Researcher: The target is a bacterial DUF3806 domain-containing protein, possibly just one domain of it, and the binder is a nanobody.

Target: MKVQETPPDQKRLDLIQAVIVDAASLLDVDLKRDSPQAIMQKVNDAVVDLVFERPSPVSEDENPHLVLGALWGAQMARQFHWYWADVVIDEEFKEVAMISPNQEMIIFPFSFTAACIDKQCICTILLAFNMLLENDRIGEISPGTYENIMLMVHHIVPPYELE

Starting design: QVQLQESGGGLVQAGDSLRLSCTTSGSTFSDYAFGWFRQAPGEEREFGASIWSSGRTYYADSVKGRFTISRDNAKNTVYLQMNSLKAEDTAVYYCAAARYPGFFSGSNYPYWGQGTQVTVSS

Structure prediction before any mutation:
Amino acid sequence: MKVQETPPDQKRLDLIQAVIVDAASLLDVDLKRDSPQAIMQKVNDAVVDLVFERPSPVSEDENPHLVLGALWGAQMARQFHWYWADVVIDEEFKEVAMISPNQEMIIFPFSFTAACIDKQCICTILLAFNMLLENDRIGEISPGTYENIMLMVHHIVPPYELE
Amino acid sequence: QVQLQESGGGLVQAGDSLRLSCTTSGSTFSDYAFGWFRQAPGEEREFGASIWSSGRTYYADSVKGRFTISRDNAKNTVYLQMNSLKAEDTAVYYCAAARYPGFFSGSNYPYWGQGTQVTVSS
Repeated sequence: MKVQETPPDQKRLDLIQAVIVDAASLLDVDLKRDSPQAIMQKVNDAVVDLVFERPSPVSEDENPHLVLGALWGAQMARQFHWYWADVVIDEEFKEVAMISPNQEMIIFPFSFTAACIDKQCICTILLAFNMLLENDRIGEISPGTYENIMLMVHHIVPPYELE
Repeated sequence: QVQLQESGGGLVQAGDSLRLSCTTSGSTFSDYAFGWFRQAPGEEREFGASIWSSGRTYYADSVKGRFTISRDNAKNTVYLQMNSLKAEDTAVYYCAAARYPGFFSGSNYPYWGQGTQVTVSS
């Protein structure tokens, strides 16, 4: 996977922040007082509720991939100092990503969350967060490799069958 | 497929109000998020406002407090109420739709209208 960062778009970052504020209200969390782990638990639970068609604090008409993905990315920034970036993947696909310092690791909060809700993959959002939290030095990943950590976690946990 | 048609543009004076409409045909209107984008001469197209299927709205800072996006699901129509218009609001205004929107980038909206011209004279 070839990742190219493009110049940051402050207008997009401001809109992401506005959605983060709304996401906090929807999940009834305090962005300053609640721990990142507690917030991530609620994010993961909300995705799982949608997958199993249970009542969720973020209903399908609220674009839960944006709401929950924005809040997930916010906790990656808060806990691990990751940053929002616009990227071009394989010179073709444009995405919004969260990237670790030194460009060792990457996630795609919006497309991954959408894939979980659409049952294309198992929701490993909380698992990935906890693995990073417990292993601040997770492996020796070379700077600039943009390792998609959700693919690493996926190989550990078998996907459920999606028909 | 979703087809979009803007209307309501025109020439107005600074300080005036104007209401744009965007009518849809094709797929179910209520499942879509809608956005209004604008492009001034020689400028890149920029985000103005969006409304989600829930009714939740977001605005660019340049229009916040002056513009109001709304939707009428019964009429399959999205509106942009523009108040306190300024010369810098002069642009072609585009309506766009997406079932799964991104963060207010034009690339996240697969369906576009042809645009309506708004000109604000000082």

How does it sit?

Modeller: All structures and outcomes here are model predictions, plausible but unverified by experiment. Numbering runs sequentially along each chain. The binder's Phe47, Tyr58, Phe103 and Phe104 cover a target helix bearing Leu15 and Val19. Its CDR2 residues 52 to 54 meet the target loop from Asp61 to Asn63, while its Glu46 and Arg56 form salt bridges.

Researcher: What does F103A in CDR3 do?

Modeller: Computed binding goes up, making this the working design. Phe103 lay against the target's Arg12, Leu15, Ile16, Val19, Leu66 and Phe110, with a backbone hydrogen bond to Arg12. Alanine keeps only the Phe110 contact, while the binder's Ser53 and Pro101 settle against the target's Asp61 and His65. Perhaps the ring was crowding the interface.

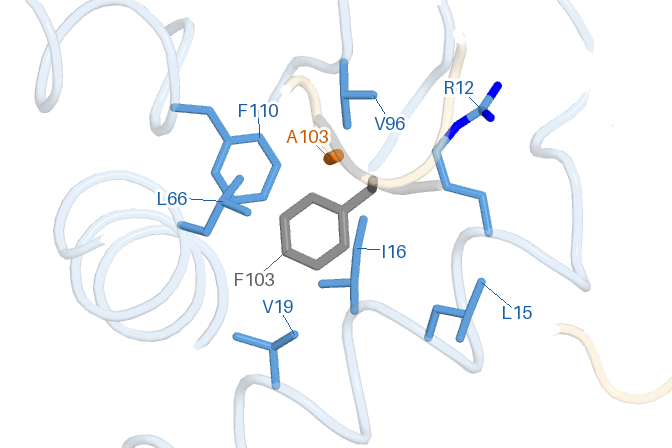
F103A near target Arg12, Leu15 and Phe110, with the old side chain gray, the new one orange and target residues blue. Only one of the repeated predictions is pictured each time, with dashes for its possible hydrogen bonds; the text goes by what most predictions agree on, which may be fewer bonds.

Researcher: And F104L with S107P, in the same loop?

Modeller: Computed binding drops sharply, and the model cannot place the mutant reliably. Phe104 covered the target's Leu15, Ile16 and Val19, whereas Ser107 only grazed its Lys94. Leucine may cover that hydrophobic patch less well, or proline may distort the loop.

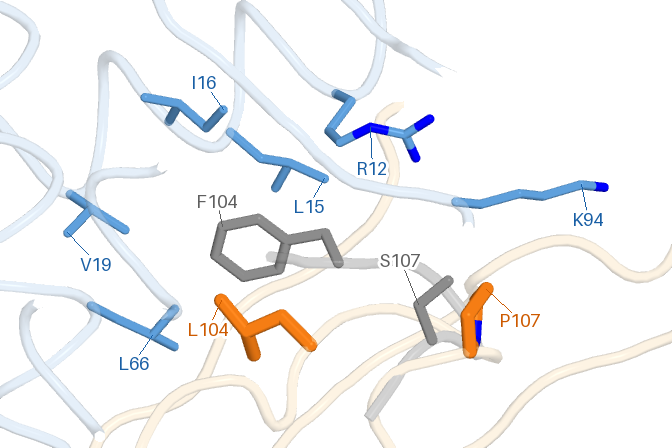
F104L and S107P overlaid on the earlier pose, with target Leu15, Ile16, Val19 and Lys94.

Researcher: What about A33L in CDR1 with S54G in CDR2?

Modeller: That pair sends computed binding far down, leaving no dependable pose. Ala33 just brushed the target's Asn63, and Ser54 hydrogen-bonded to its Asp61 backbone and Glu62. Leucine could be too bulky, and glycine removes a hydroxyl while adding flexibility. Either could be responsible.

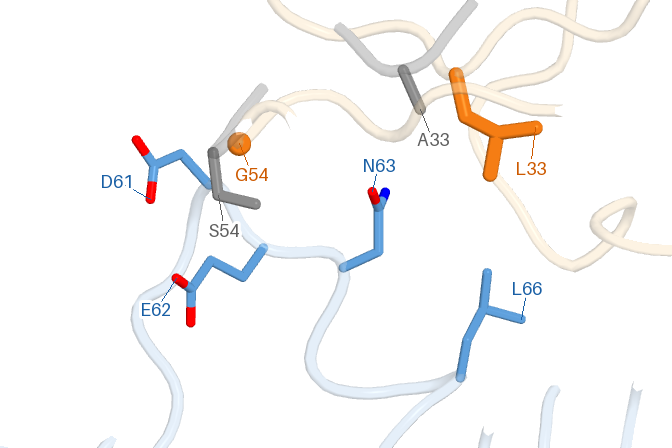
A33L and S54G beside target Asp61, Glu62 and Asn63.

Researcher: How does W52Y fare?

Modeller: Computed binding goes down steeply, with no convincing placement. Trp52 rested on the target's Glu62, Asn63, Leu66 and Val67. Tyrosine is also aromatic, but its single ring probably cannot span both the loop and the adjoining hydrophobic helix residues.

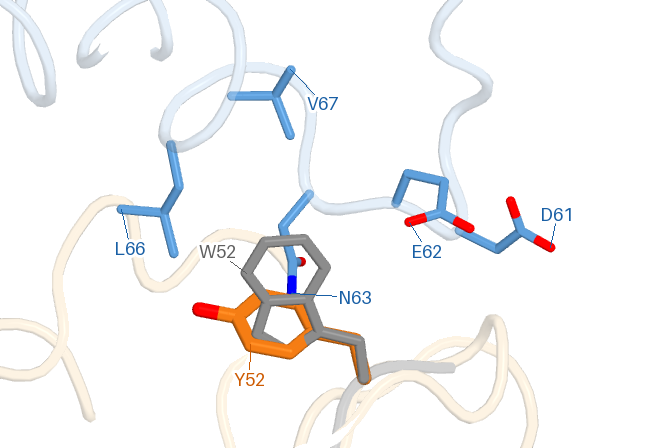
W52Y overlaid on the earlier pose, with target Glu62, Asn63, Leu66 and Val67.

Researcher: And W52F together with Y100Q in CDR3?

Modeller: The result is a large fall in computed binding and an uncertain pose. Besides shrinking the ring at 52, the mutant removes Tyr100, which lay against the target's His65, Ala114 and Asp118. Losing tryptophan could be enough, so the effect of glutamine is unknown.

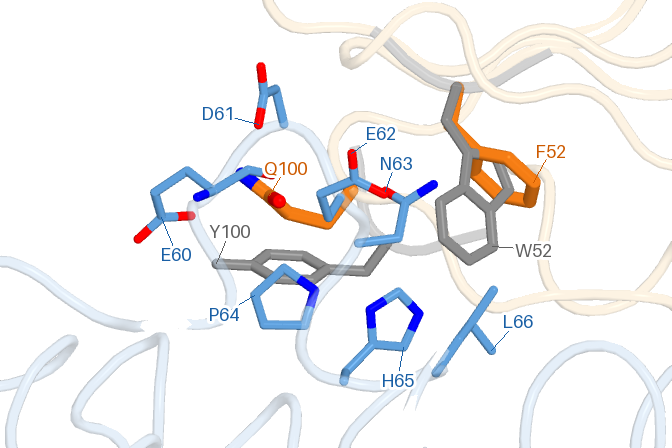
W52F and Y100Q overlaid on the earlier pose, with target residues Glu60 to Leu66.

Researcher: What happens with A33S?

Modeller: Computed binding rises, and the working design takes this replacement. Where alanine scarcely reached the target's Asn63, serine hydrogen-bonds to it. A hydroxyl seems to suit that amide while adding little bulk. Elsewhere, the binder's Tyr58 gains packing on target Asp22, and its Pro101 loses packing on target His65.

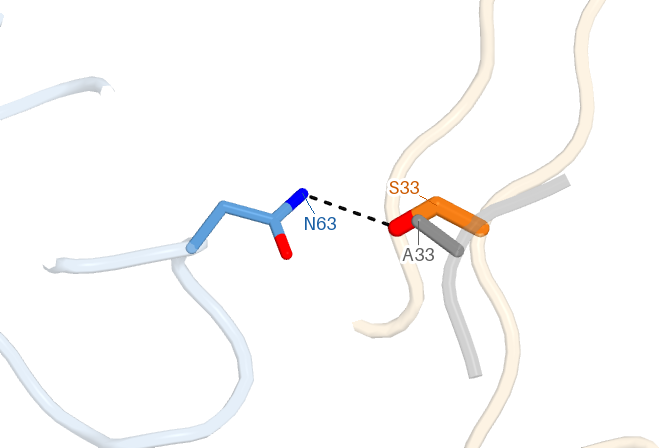
A33S beside target Asn63.

Researcher: And R99K with N108G, both in CDR3?

Modeller: Up goes computed binding, and both are carried forward. Lysine, like arginine, only skims the target's Asn63, and neither residue at 108 makes lasting contact. The contacts don't explain the gain, and neither replacement can take the credit alone.

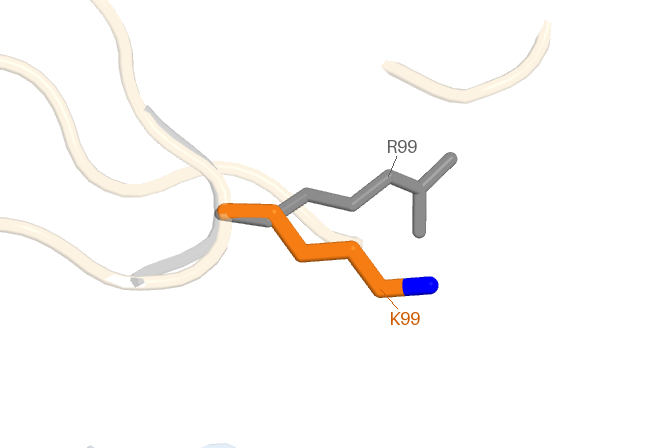
R99K, with no target residue near enough to draw.

Researcher: What does P101L do?

Modeller: It lowers computed binding greatly, and no trustworthy pose emerges. Pro101 sat against the target's Asn63 and made a backbone hydrogen bond to His65. Proline's ring restricts the backbone, so it may hold CDR3 in a shape that fits here.

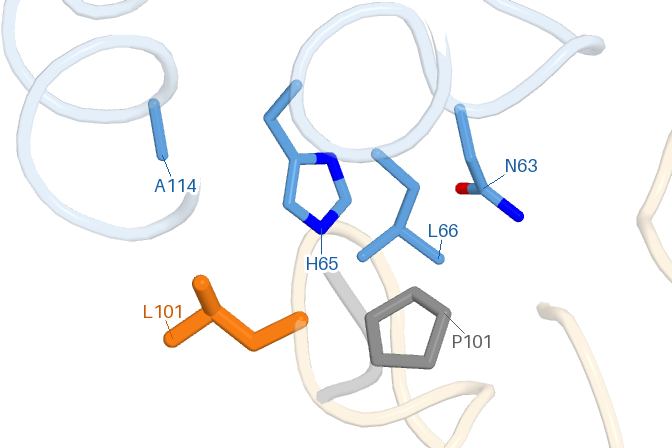
P101L overlaid on the earlier pose, with target Asn63, His65 and Leu66.

Researcher: And P101R?

Modeller: Computed binding goes down, though less severely. Arginine trades proline's contacts for packing on the target's His65 and salt bridges to its Glu60 and Asp118. The binder's Gly102 picks up backbone hydrogen bonds to target Asn63 and His65. However, its Ala103 loses both the Phe110 contact and a backbone bond to Arg12 that the working design had regained. The charge pairs may only partly offset a rearranged loop.

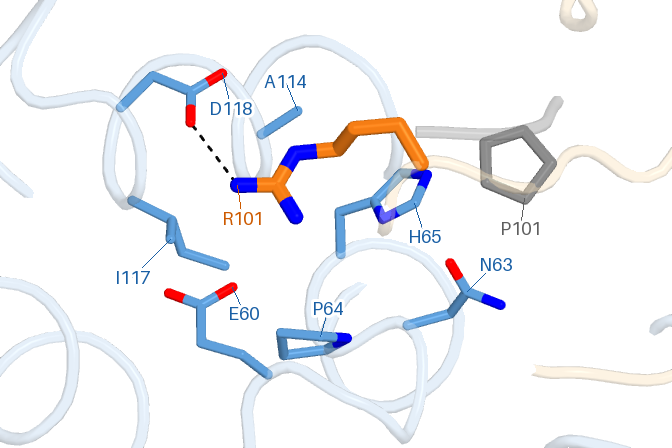
P101R with target Glu60, Asn63, His65 and Asp118.

Researcher: What about Y58V in CDR2?

Modeller: Computed binding falls a long way. Tyr58 lay across the target's Ala18 and Val19 and hydrogen-bonded to Asp22. Valine keeps no stable contact, the pose shifts, and the binder's Arg56 stops packing on Asp22. Valine lacks tyrosine's reach and hydroxyl, which likely accounts for this.

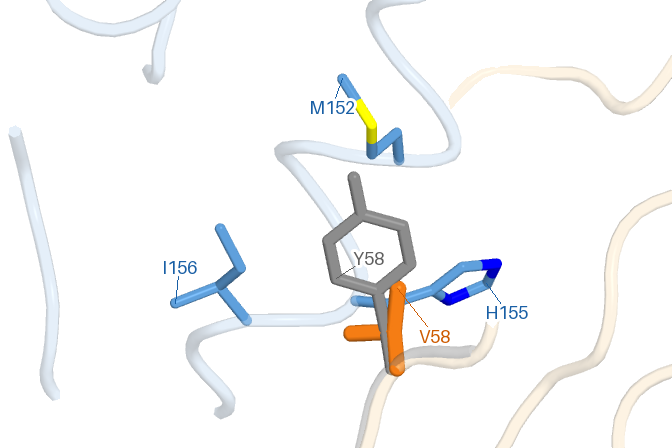
Y58V, with the old binder overlaid on the new pose, near target Met152, His155 and Ile156.

Researcher: And Y58I?

Modeller: Here computed binding is also much lower. Isoleucine only grazes the target's Leu15, replacing none of tyrosine's contacts. Hydrophobicity alone appears insufficient where the helix offers both a nonpolar surface and an acid.

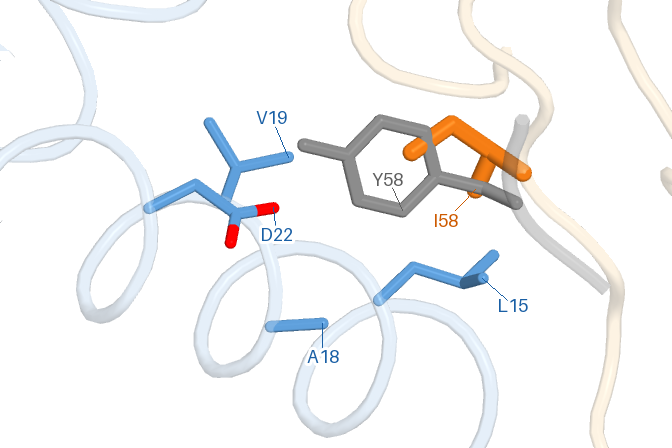
Y58I with target Leu15, Ala18, Val19 and Asp22.

Researcher: How about W52S with S105D in CDR3?

Modeller: A steep drop in computed binding follows, without a reliable pose. Serine removes the ring that covered the target's Leu66 and Val67, while Ser105 had only marginal contact with its Arg12. Aspartate might pair with that arginine, but its effect cannot be separated from the loss of tryptophan.

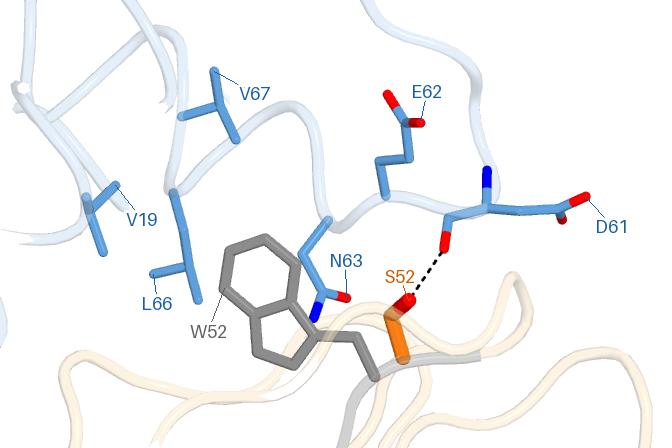
W52S with target Glu62, Asn63, Leu66 and Val67.

Researcher: What does R56F in CDR2 do?

Modeller: Computed binding goes down heavily. Arg56 formed salt bridges with the target's Asp22 and Glu62, linking helix and loop. Uncharged phenylalanine can form neither, which plausibly explains why the binder adopts another pose, with the ring just brushing target Ser111.

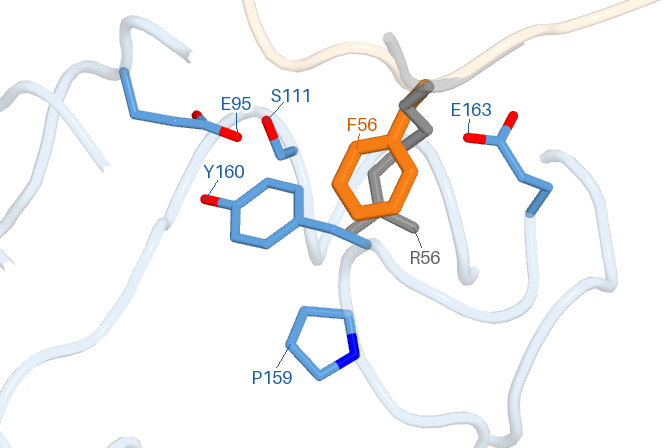
R56F, with the old binder overlaid on the new pose, near target Glu95, Ser111 and Tyr160.

Researcher: And W52F with F104I?

Modeller: This mutant loses much of its computed binding, and its placement is unresolved. It shrinks both the ring on the target's Leu66 and Val67 and the side chain on its Leu15 and Val19. Both hydrophobic patches may be less well covered, but the effects are inseparable.

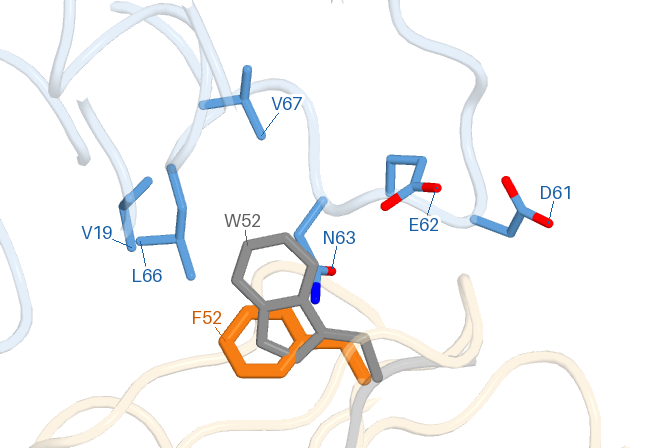
W52F overlaid on the earlier pose, with target Val19, Glu62, Leu66 and Val67.

Researcher: What about S54E with S107F?

Modeller: Computed binding declines sharply. Glutamate keeps the backbone-to-backbone bond with the target's Asp61 but loses serine's other hydrogen bonds and puts negative charge beside its Glu62. Phe107 packs on target Lys94, which serine hardly reached. Repulsion is a likely cause, though neither replacement is isolated.

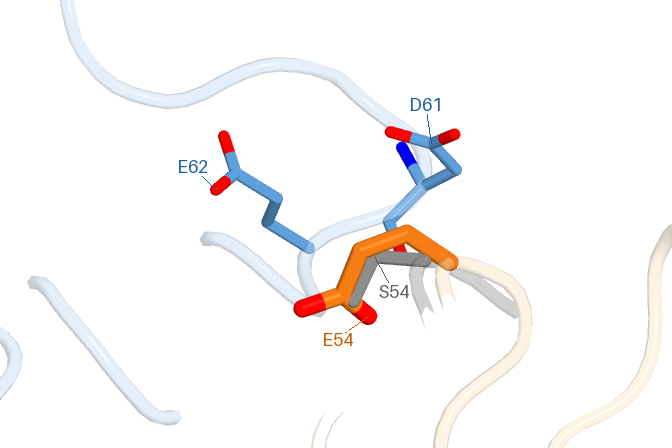
S54E beside target Asp61 and Glu62.

Researcher: Which design is best overall?

Modeller: The one carrying A33S, R99K, F103A and N108G. Its computed binding is far above the start, and its interface is confidently modelled.

Final design: QVQLQESGGGLVQAGDSLRLSCTTSGSTFSDYSFGWFRQAPGEEREFGASIWSSGRTYYADSVKGRFTISRDNAKNTVYLQMNSLKAEDTAVYYCAAAKYPGAFSGSGYPYWGQGTQVTVSS

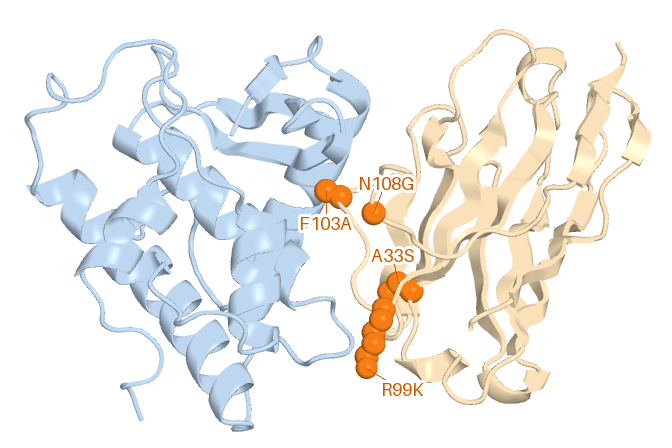
The final complex, with the target pale blue, the binder pale orange and the changed side chains as orange spheres.

Researcher: What does this target want from a binder?

Modeller: The predictions favor tryptophan at binder position 52 over the target's Leu66 and Val67, tyrosine at 58 reaching its Ala18, Val19 and Asp22, and arginine at 56 between its Asp22 and Glu62. They also favor serine at 33 for the target's Asn63, proline at 101 and a small alanine at 103. Ser54 and Phe104 look worth keeping, though their replacements come only in pairs. The changes to avoid are smaller side chains at 52 or 58, losing the charge at 56, replacing Pro101 and, probably, adding an acid beside the target's Glu62.